Scientist: The target is coenzyme PQQ synthesis protein D (PqqD) from Eubacteriales: MESYKVKPGYVLREIAEEYLAVPVGTGGEIVILNPVSKLLWERMQAPQTLDELTAAVTDEYEIDPAEARNDILAFLTNLKNSNLLAE

The starting design is a 74-residue minibinder: RFEVPAKSLEDEEDLKKFLELRKPIVEYLKKQGISLNNMNIDGFEIKDGFLSLSKIYRIGNEEIPLDLEEIYNQ

Predicted structure:
Amino acid sequence: MESYKVKPGYVLREIAEEYLAVPVGTGGEIVILNPVSKLLWERMQAPQTLDELTAAVTDEYEIDPAEARNDILAFLTNLKNSNLLAE
Amino acid sequence: RFEVPAKSLEDEEDLKKFLELRKPIVEYLKKQGISLNNMNIDGFEIKDGFLSLSKIYRIGNEEIPLDLEEIYNQ
């Protein structure tokens, strides 16, 4: 089962009802997150499988697990396409 | 002007400037019929003491050119 981890070098901030993953230092781009993707980002500071991420979301939110799984897959695809997944 | 003085992406006041500058871009994107997903990657950075806005806004794998004059004169 494939595991996923975000690249290091970001700090998570909550400002004005927005969640931001902010690159440390100068240069780079800010990542805008919602409450669910913020939870995923926090868990993905260590390697996580899709099943583990789905469980984390359903433990915190009353969301149908199949719907959560699909939303998580979309989020992982966005991270991969933005080169934000660690090797 | 699409640059504002900023010292750090970790500084809350600088991040508030970023969020205020971002609001008209979000409204512009909504008017263009562009749906914001649950993850966005913006074209903002702090470089040489300024928060700078890219002329391209990024959403996942898409790059959307920004007409900054139109956005900030709405």
């Amino acid at each position: 089962m494939e595991s996923y981890k975000v690249k290091p070098g970001y700090v998570l901030r909550e400002i004005a009802e927005e969640y931001l993953a902010v690159p440390v230092g100068t240069g780079g781009e800010i990542v805008i997150l919602n409450p669910v993707s913020k939870l995923l980002w926090e868990r993905m500071q260590a390697p996580q499988t899709l099943d583990e991420l789905t469980a984390a979301v359903t433990d915190e939110y009353e969301i149908d697990p199949a719907e959560a799984r699909n939303d998580i897959l979309a989020f992982l695809t966005n991270l991969k396409n933005s080169n934000l997944l660690a090797e | 002007r699409f640059e504002v003085p900023a010292k750090s992406l970790e500084d809350e006041e600088d991040l508030k400037k970023f969020l205020e500058l971002r609001k008209p871009i979000v409204e512009y994107l909504k008017k263009q019929g562009i749906s914001l997903n649950n993850m966005n990657i913006d074209g903002f950075e702090i470089k040489d003491g300024f928060l700078s806005l890219s002329k391209i806004y990024r959403i996942g794998n898409e790059e959307i050119p920004l007409d900054l004059e139109e956005i900030y004169n709405q």

How does it sit?

Colleague: Its first strand pairs with a target strand, Asn40 and Asp42 making backbone hydrogen bonds to target Ile32 and Ile30. On the binder's first helix, Leu15 and Leu19 cover target Ile15, while Phe18 meets target Leu20, Ile30 and Ile32. Binder Met39 reaches from a loop to target Val31, Phe75, Asn78 and Leu79. All structures and binding changes here are computed, not measured.

Scientist: With that design as the reference, what do the binder mutations Leu9Ala and Phe18Leu do?

Colleague: Predicted binding is about the same. Both smaller side chains keep target Ile30, but position 9 loses target Val22, and position 18 loses target Leu20 and Ile32. New contacts elsewhere may compensate.

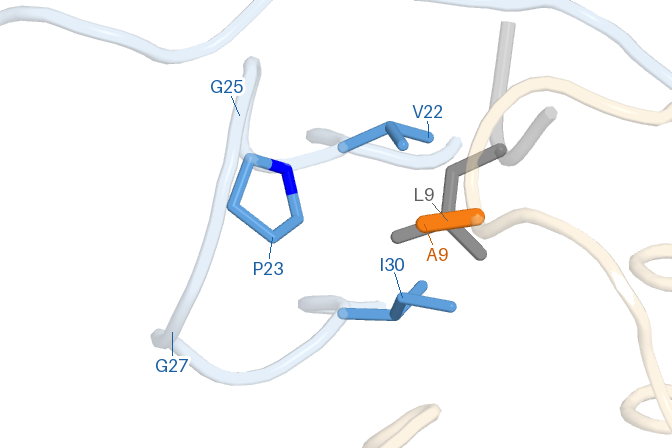
Leu9Ala near target Val22 and Ile30, with the old side chain gray, the new one orange and target residues blue. In every panel, a dashed line is a polar contact in that particular model; the text counts only contacts that most of the models share.

Scientist: And Leu9Val with Leu15Arg?

Colleague: This candidate is predicted to bind far worse. It has no reliable placement, but a charge replacing the leucine against target Ile15 plausibly disrupts hydrophobic packing.

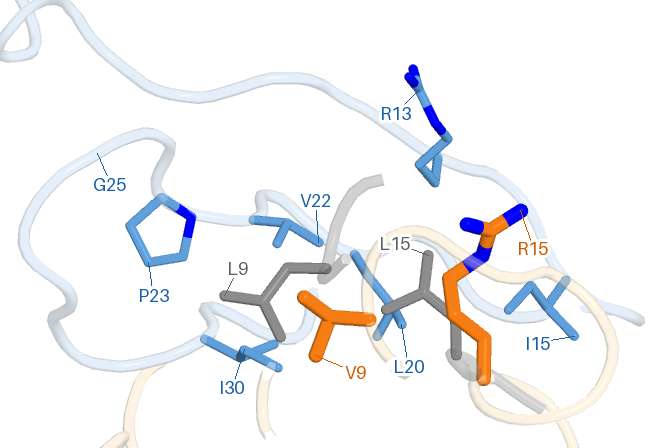
Leu15Arg and Leu9Val near target Ile15, Val22 and Ile30.

Scientist: What about Ile41Tyr and Gly43Tyr, on the first strand?

Colleague: They leave predicted binding essentially unchanged. Tyr41 keeps target Val31 and hydrogen-bonds to the backbone of target Asn78 and Leu79, while Tyr43 takes over packing against target Glu29. Losses elsewhere may offset these gains.

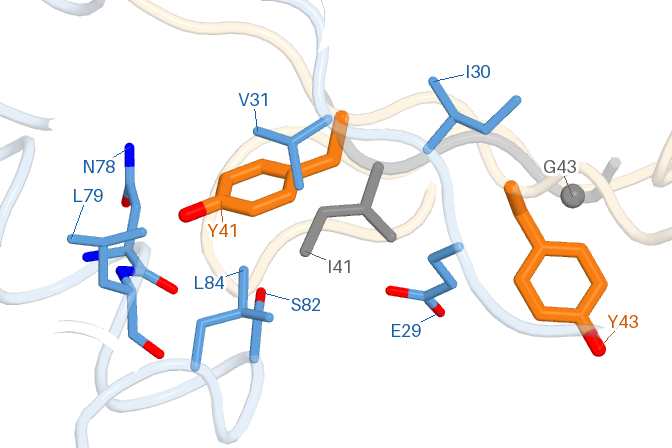
Ile41Tyr and Gly43Tyr near target Glu29, Val31, Asn78 and Leu79.

Scientist: Leu15Ala with Lys16Glu?

Colleague: The pair is predicted to bind worse, and its position is uncertain. Binder Lys16 had no stable contact, so I suspect alanine is too short to cover target Ile15 as leucine did.

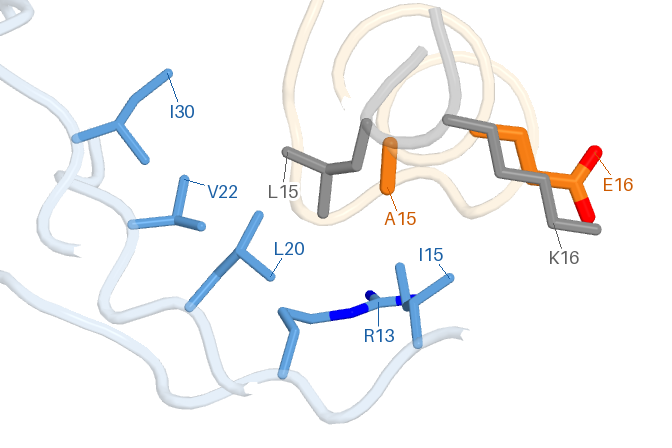
Leu15Ala and Lys16Glu near target Arg13, Ile15 and Leu20.

Scientist: How do Asn40Tyr and Glu45Met fare?

Colleague: Worse binding is predicted. Binder Asn40 lay against target Ile32, whereas Glu45 only grazed target Gly28. A bulky ring might disturb the strand pairing, though no dependable structure shows this.

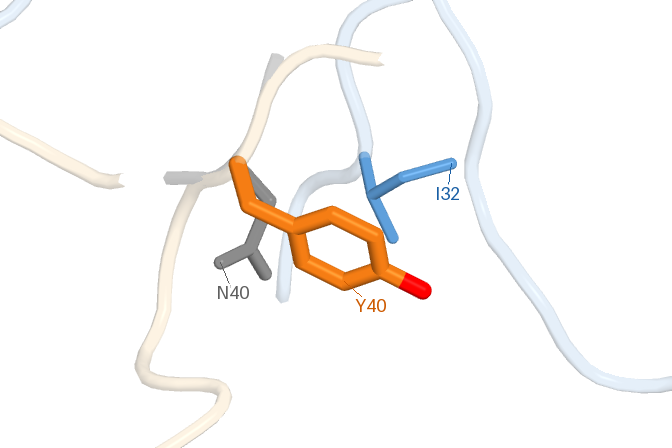
Asn40Tyr beside target Ile32.

Scientist: What about Leu9Tyr with Met39Leu?

Colleague: That is predicted to bind about equally well. Both positions keep their partners, suggesting that leucine can replace methionine in the largely hydrophobic patch around target Phe75.

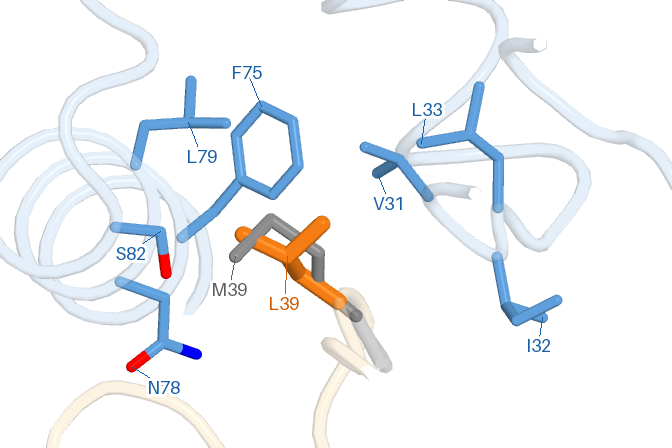
Met39Leu among target Val31, Phe75, Asn78 and Leu79.

Scientist: And Asn37Lys with Met39Ile?

Colleague: This one is predicted to bind worse, without a clear binding arrangement. Isoleucine branches nearer the backbone than leucine and may fit that patch poorly. Binder Asn37 had no steady partner, but the lysine could also contribute.

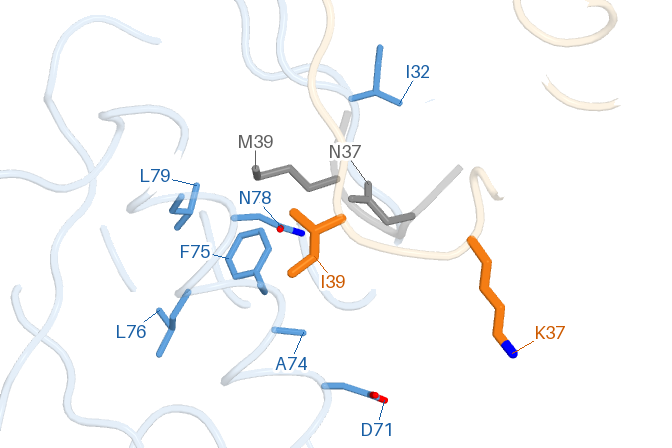
Met39Ile and Asn37Lys, overlaid on the reference pose, near target Phe75 and Leu79.

Scientist: Asn37Ile and Met39Tyr, at the same positions?

Colleague: Again the candidate is predicted to bind worse. Tyrosine may be too large and rigid for methionine's place, although the new contacts cannot be trusted and neither mutation is isolated.

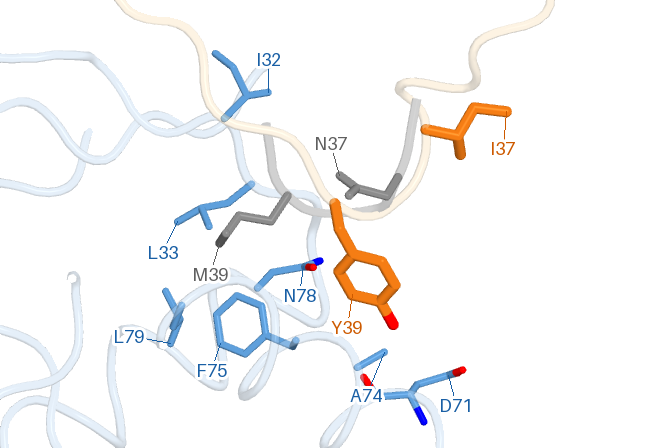
Met39Tyr and Asn37Ile, overlaid on the reference pose, near target Phe75 and Asn78.

Scientist: What do Glu12Gln and Phe18Met do in the helix?

Colleague: Predicted binding is far worse, with no convincing placement. Binder Glu12 only brushed target Arg13. Losing the ring against target Leu20, Ile30 and Ile32 might matter, but leucine was tolerated there, so the contacts don't explain this drop.

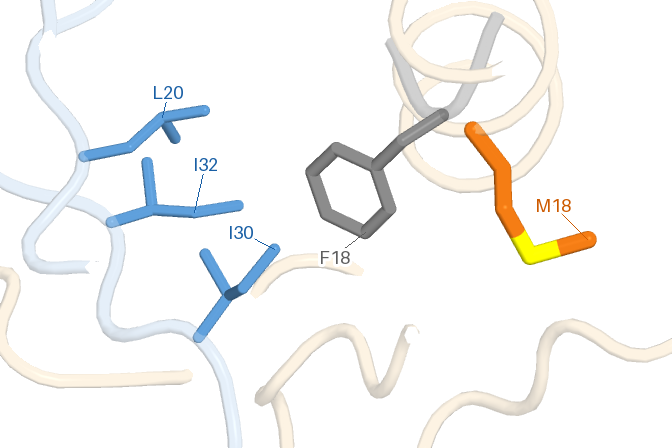
Phe18Met near target Leu20, Ile30 and Ile32.

Scientist: Glu10Phe together with Asn40Tyr?

Colleague: It is predicted to bind worse, and its contacts are unresolved. Binder Glu10 touched target Val11 and made a backbone hydrogen bond to target Arg13. Both candidates containing Asn40Tyr fall behind, which casts suspicion on that mutation without isolating it.

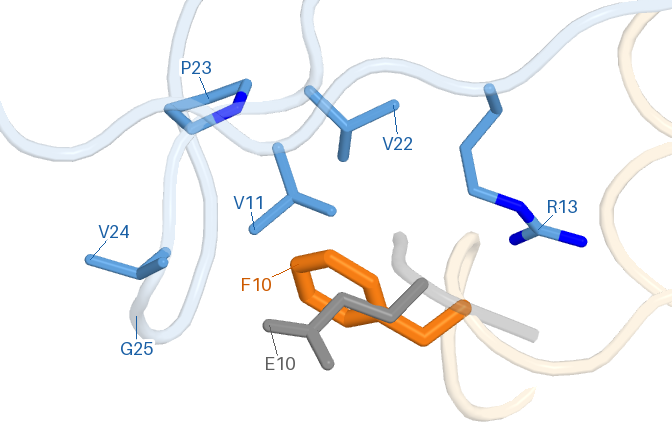
Glu10Phe near target Val11 and Arg13.

Scientist: How about Arg22Ser and Asn40Ser?

Colleague: Predicted binding holds level, though the binder shifts. Both original residues touched target Ile32. Now Ser22 skims target Ile15, and Ser40 trades its backbone pairing for a hydrogen bond to target Glu29.

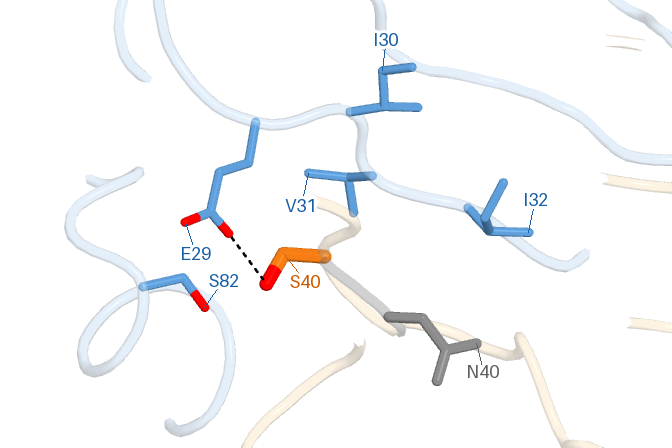
Asn40Ser near target Glu29 and Ile32.

Scientist: And Glu10Gln with Phe18Trp?

Colleague: This candidate is predicted to bind better and becomes the reference. Gln10 keeps glutamate's contacts, touches target Val24, and adds hydrogen bonds to target Arg13 and the backbone of target Val22 and Pro23. Unlike glutamate, its amide can donate to backbone carbonyls. Trp18 covers phenylalanine's partners with a larger ring, and binder Phe44 gains packing on target Pro23, Thr26 and Gly27. Either mutation could be responsible.

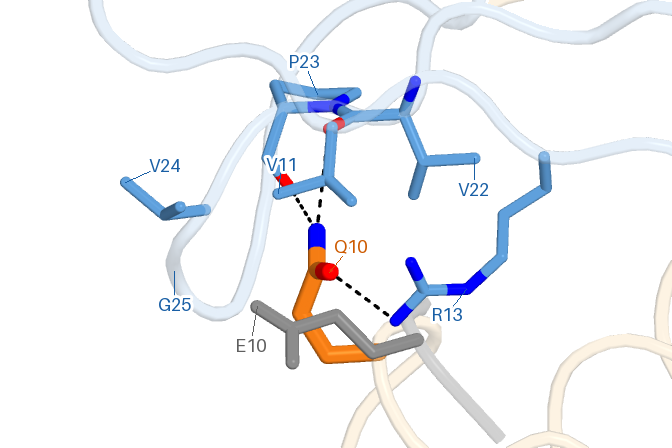
Glu10Gln near target Arg13, Val22 and Pro23.

Scientist: From there, what about Asn38Asp and Leu66Ile?

Colleague: They are predicted to make binding worse. Asp38 hydrogen-bonds to target Asn34 and Ser37, where asparagine made only glancing contact, and position 66 still has no steady partner. Binder Gln10 loses target Val24, but the contacts offer no clear explanation.

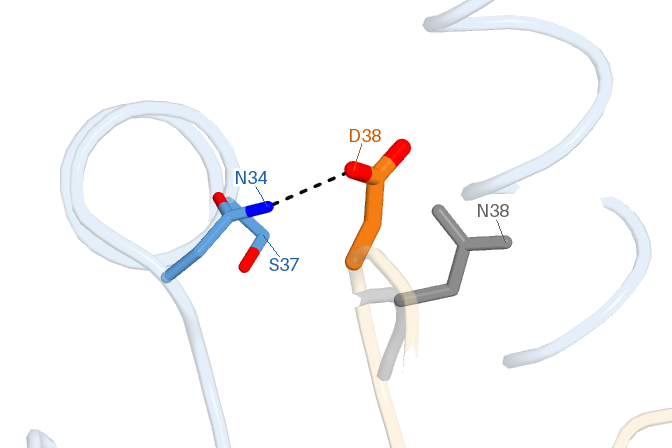
Asn38Asp beside target Asn34 and Ser37.

Scientist: Leu19Gln with Met39Asp?

Colleague: That is predicted to bind far worse. Gln19 still meets target Ile15, but Asp39 gives up methionine's packing and hardly reaches target Phe75. A short, charged side chain probably suits this greasy patch badly.

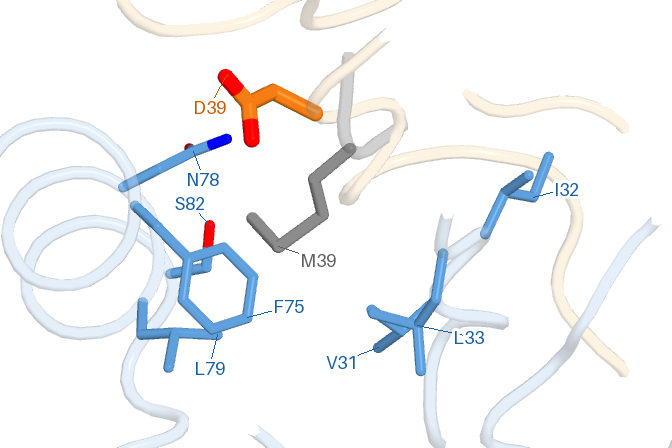
Met39Asp near target Val31, Leu33, Phe75 and Leu79.

Scientist: What happens with Phe44Val and Arg58Phe?

Colleague: The prediction is about the same. Val44 keeps the backbone bond to target Gly28 and packing on target Ile30, but loses the ring's other contacts. Phe58 drops the salt bridge to target Glu29, so that bridge seems dispensable here.

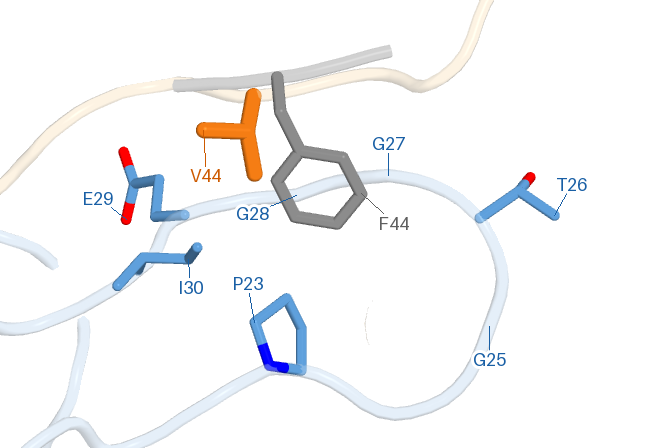
Phe44Val near target Pro23, Gly28 and Ile30.

Scientist: And Asp42Ile with Glu45Lys?

Colleague: This candidate is predicted to bind far better and becomes the reference. Local contacts don't explain it: Ile42 keeps the backbone bond to target Ile30, and position 45 still only grazes target Thr26 and Gly27. Elsewhere, binder Arg22 gains a salt bridge to target Glu18. Isoleucine favors strands more than aspartate does, and removing acidic groups may ease repulsion from target Glu29, but both are inferences.

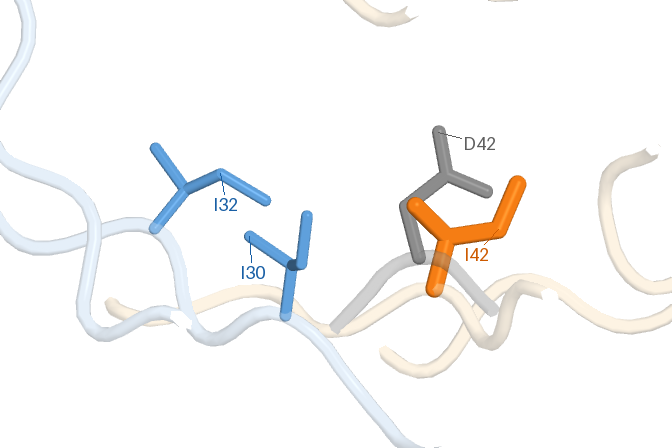
Asp42Ile beside target Ile30 and Ile32.

Scientist: What about Asn38Leu with Met39Lys?

Colleague: Far worse binding is predicted, with no trustworthy pose. Binder Asn38 made little contact, so the likelier cause is lysine's charge where methionine lay among target Val31, Leu33, Phe75 and Leu79.

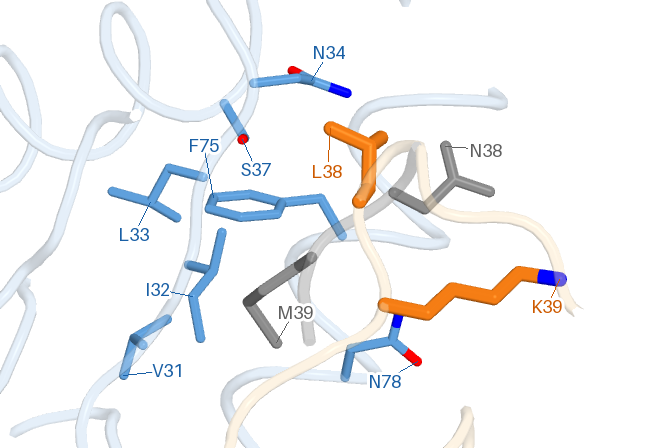
Met39Lys and Asn38Leu, overlaid on the reference pose, near target Val31, Leu33 and Phe75.

Scientist: Which design comes out best?

Colleague: The one carrying Glu10Gln, Phe18Trp, Asp42Ile and Glu45Lys, which is predicted to bind far better than the start, with a confidently modelled interface: RFEVPAKSLQDEEDLKKWLELRKPIVEYLKKQGISLNNMNIIGFKIKDGFLSLSKIYRIGNEEIPLDLEEIYNQ

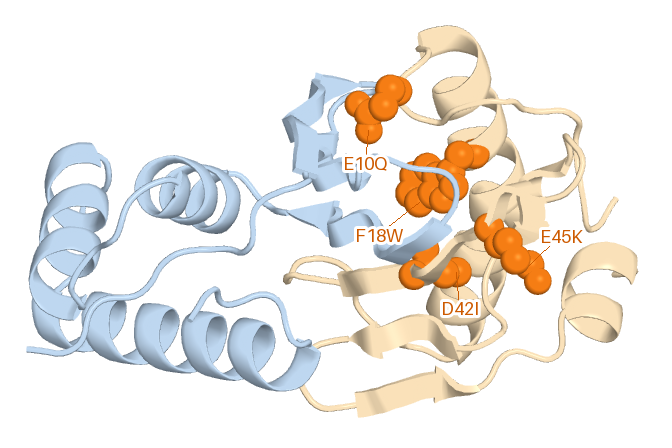
The final complex, with the target pale blue, the binder pale orange and the side chains that differ from the start as orange spheres.

Scientist: So what does this target want from a binder?

Colleague: The predictions favor a strand whose backbone pairs with target Ile32, Ile30, Gly28 and Thr26, through binder positions 40, 42, 44 and 46. That strand does best with isoleucine at 42 and lysine at 45 together replacing acidic residues. The patch around target Phe75 suits methionine or leucine at binder position 39. The binder's helix should offer hydrophobic side chains to target Ile15, Leu20, Ile30 and Ile32, with leucine at 15 and tryptophan at 18, the latter favored alongside a hydrogen-bonding glutamine at 10.

Although the mutations come in pairs, the predictions argue against charge, isoleucine or tyrosine at binder position 39, alanine or arginine at 15, and tyrosine at 40.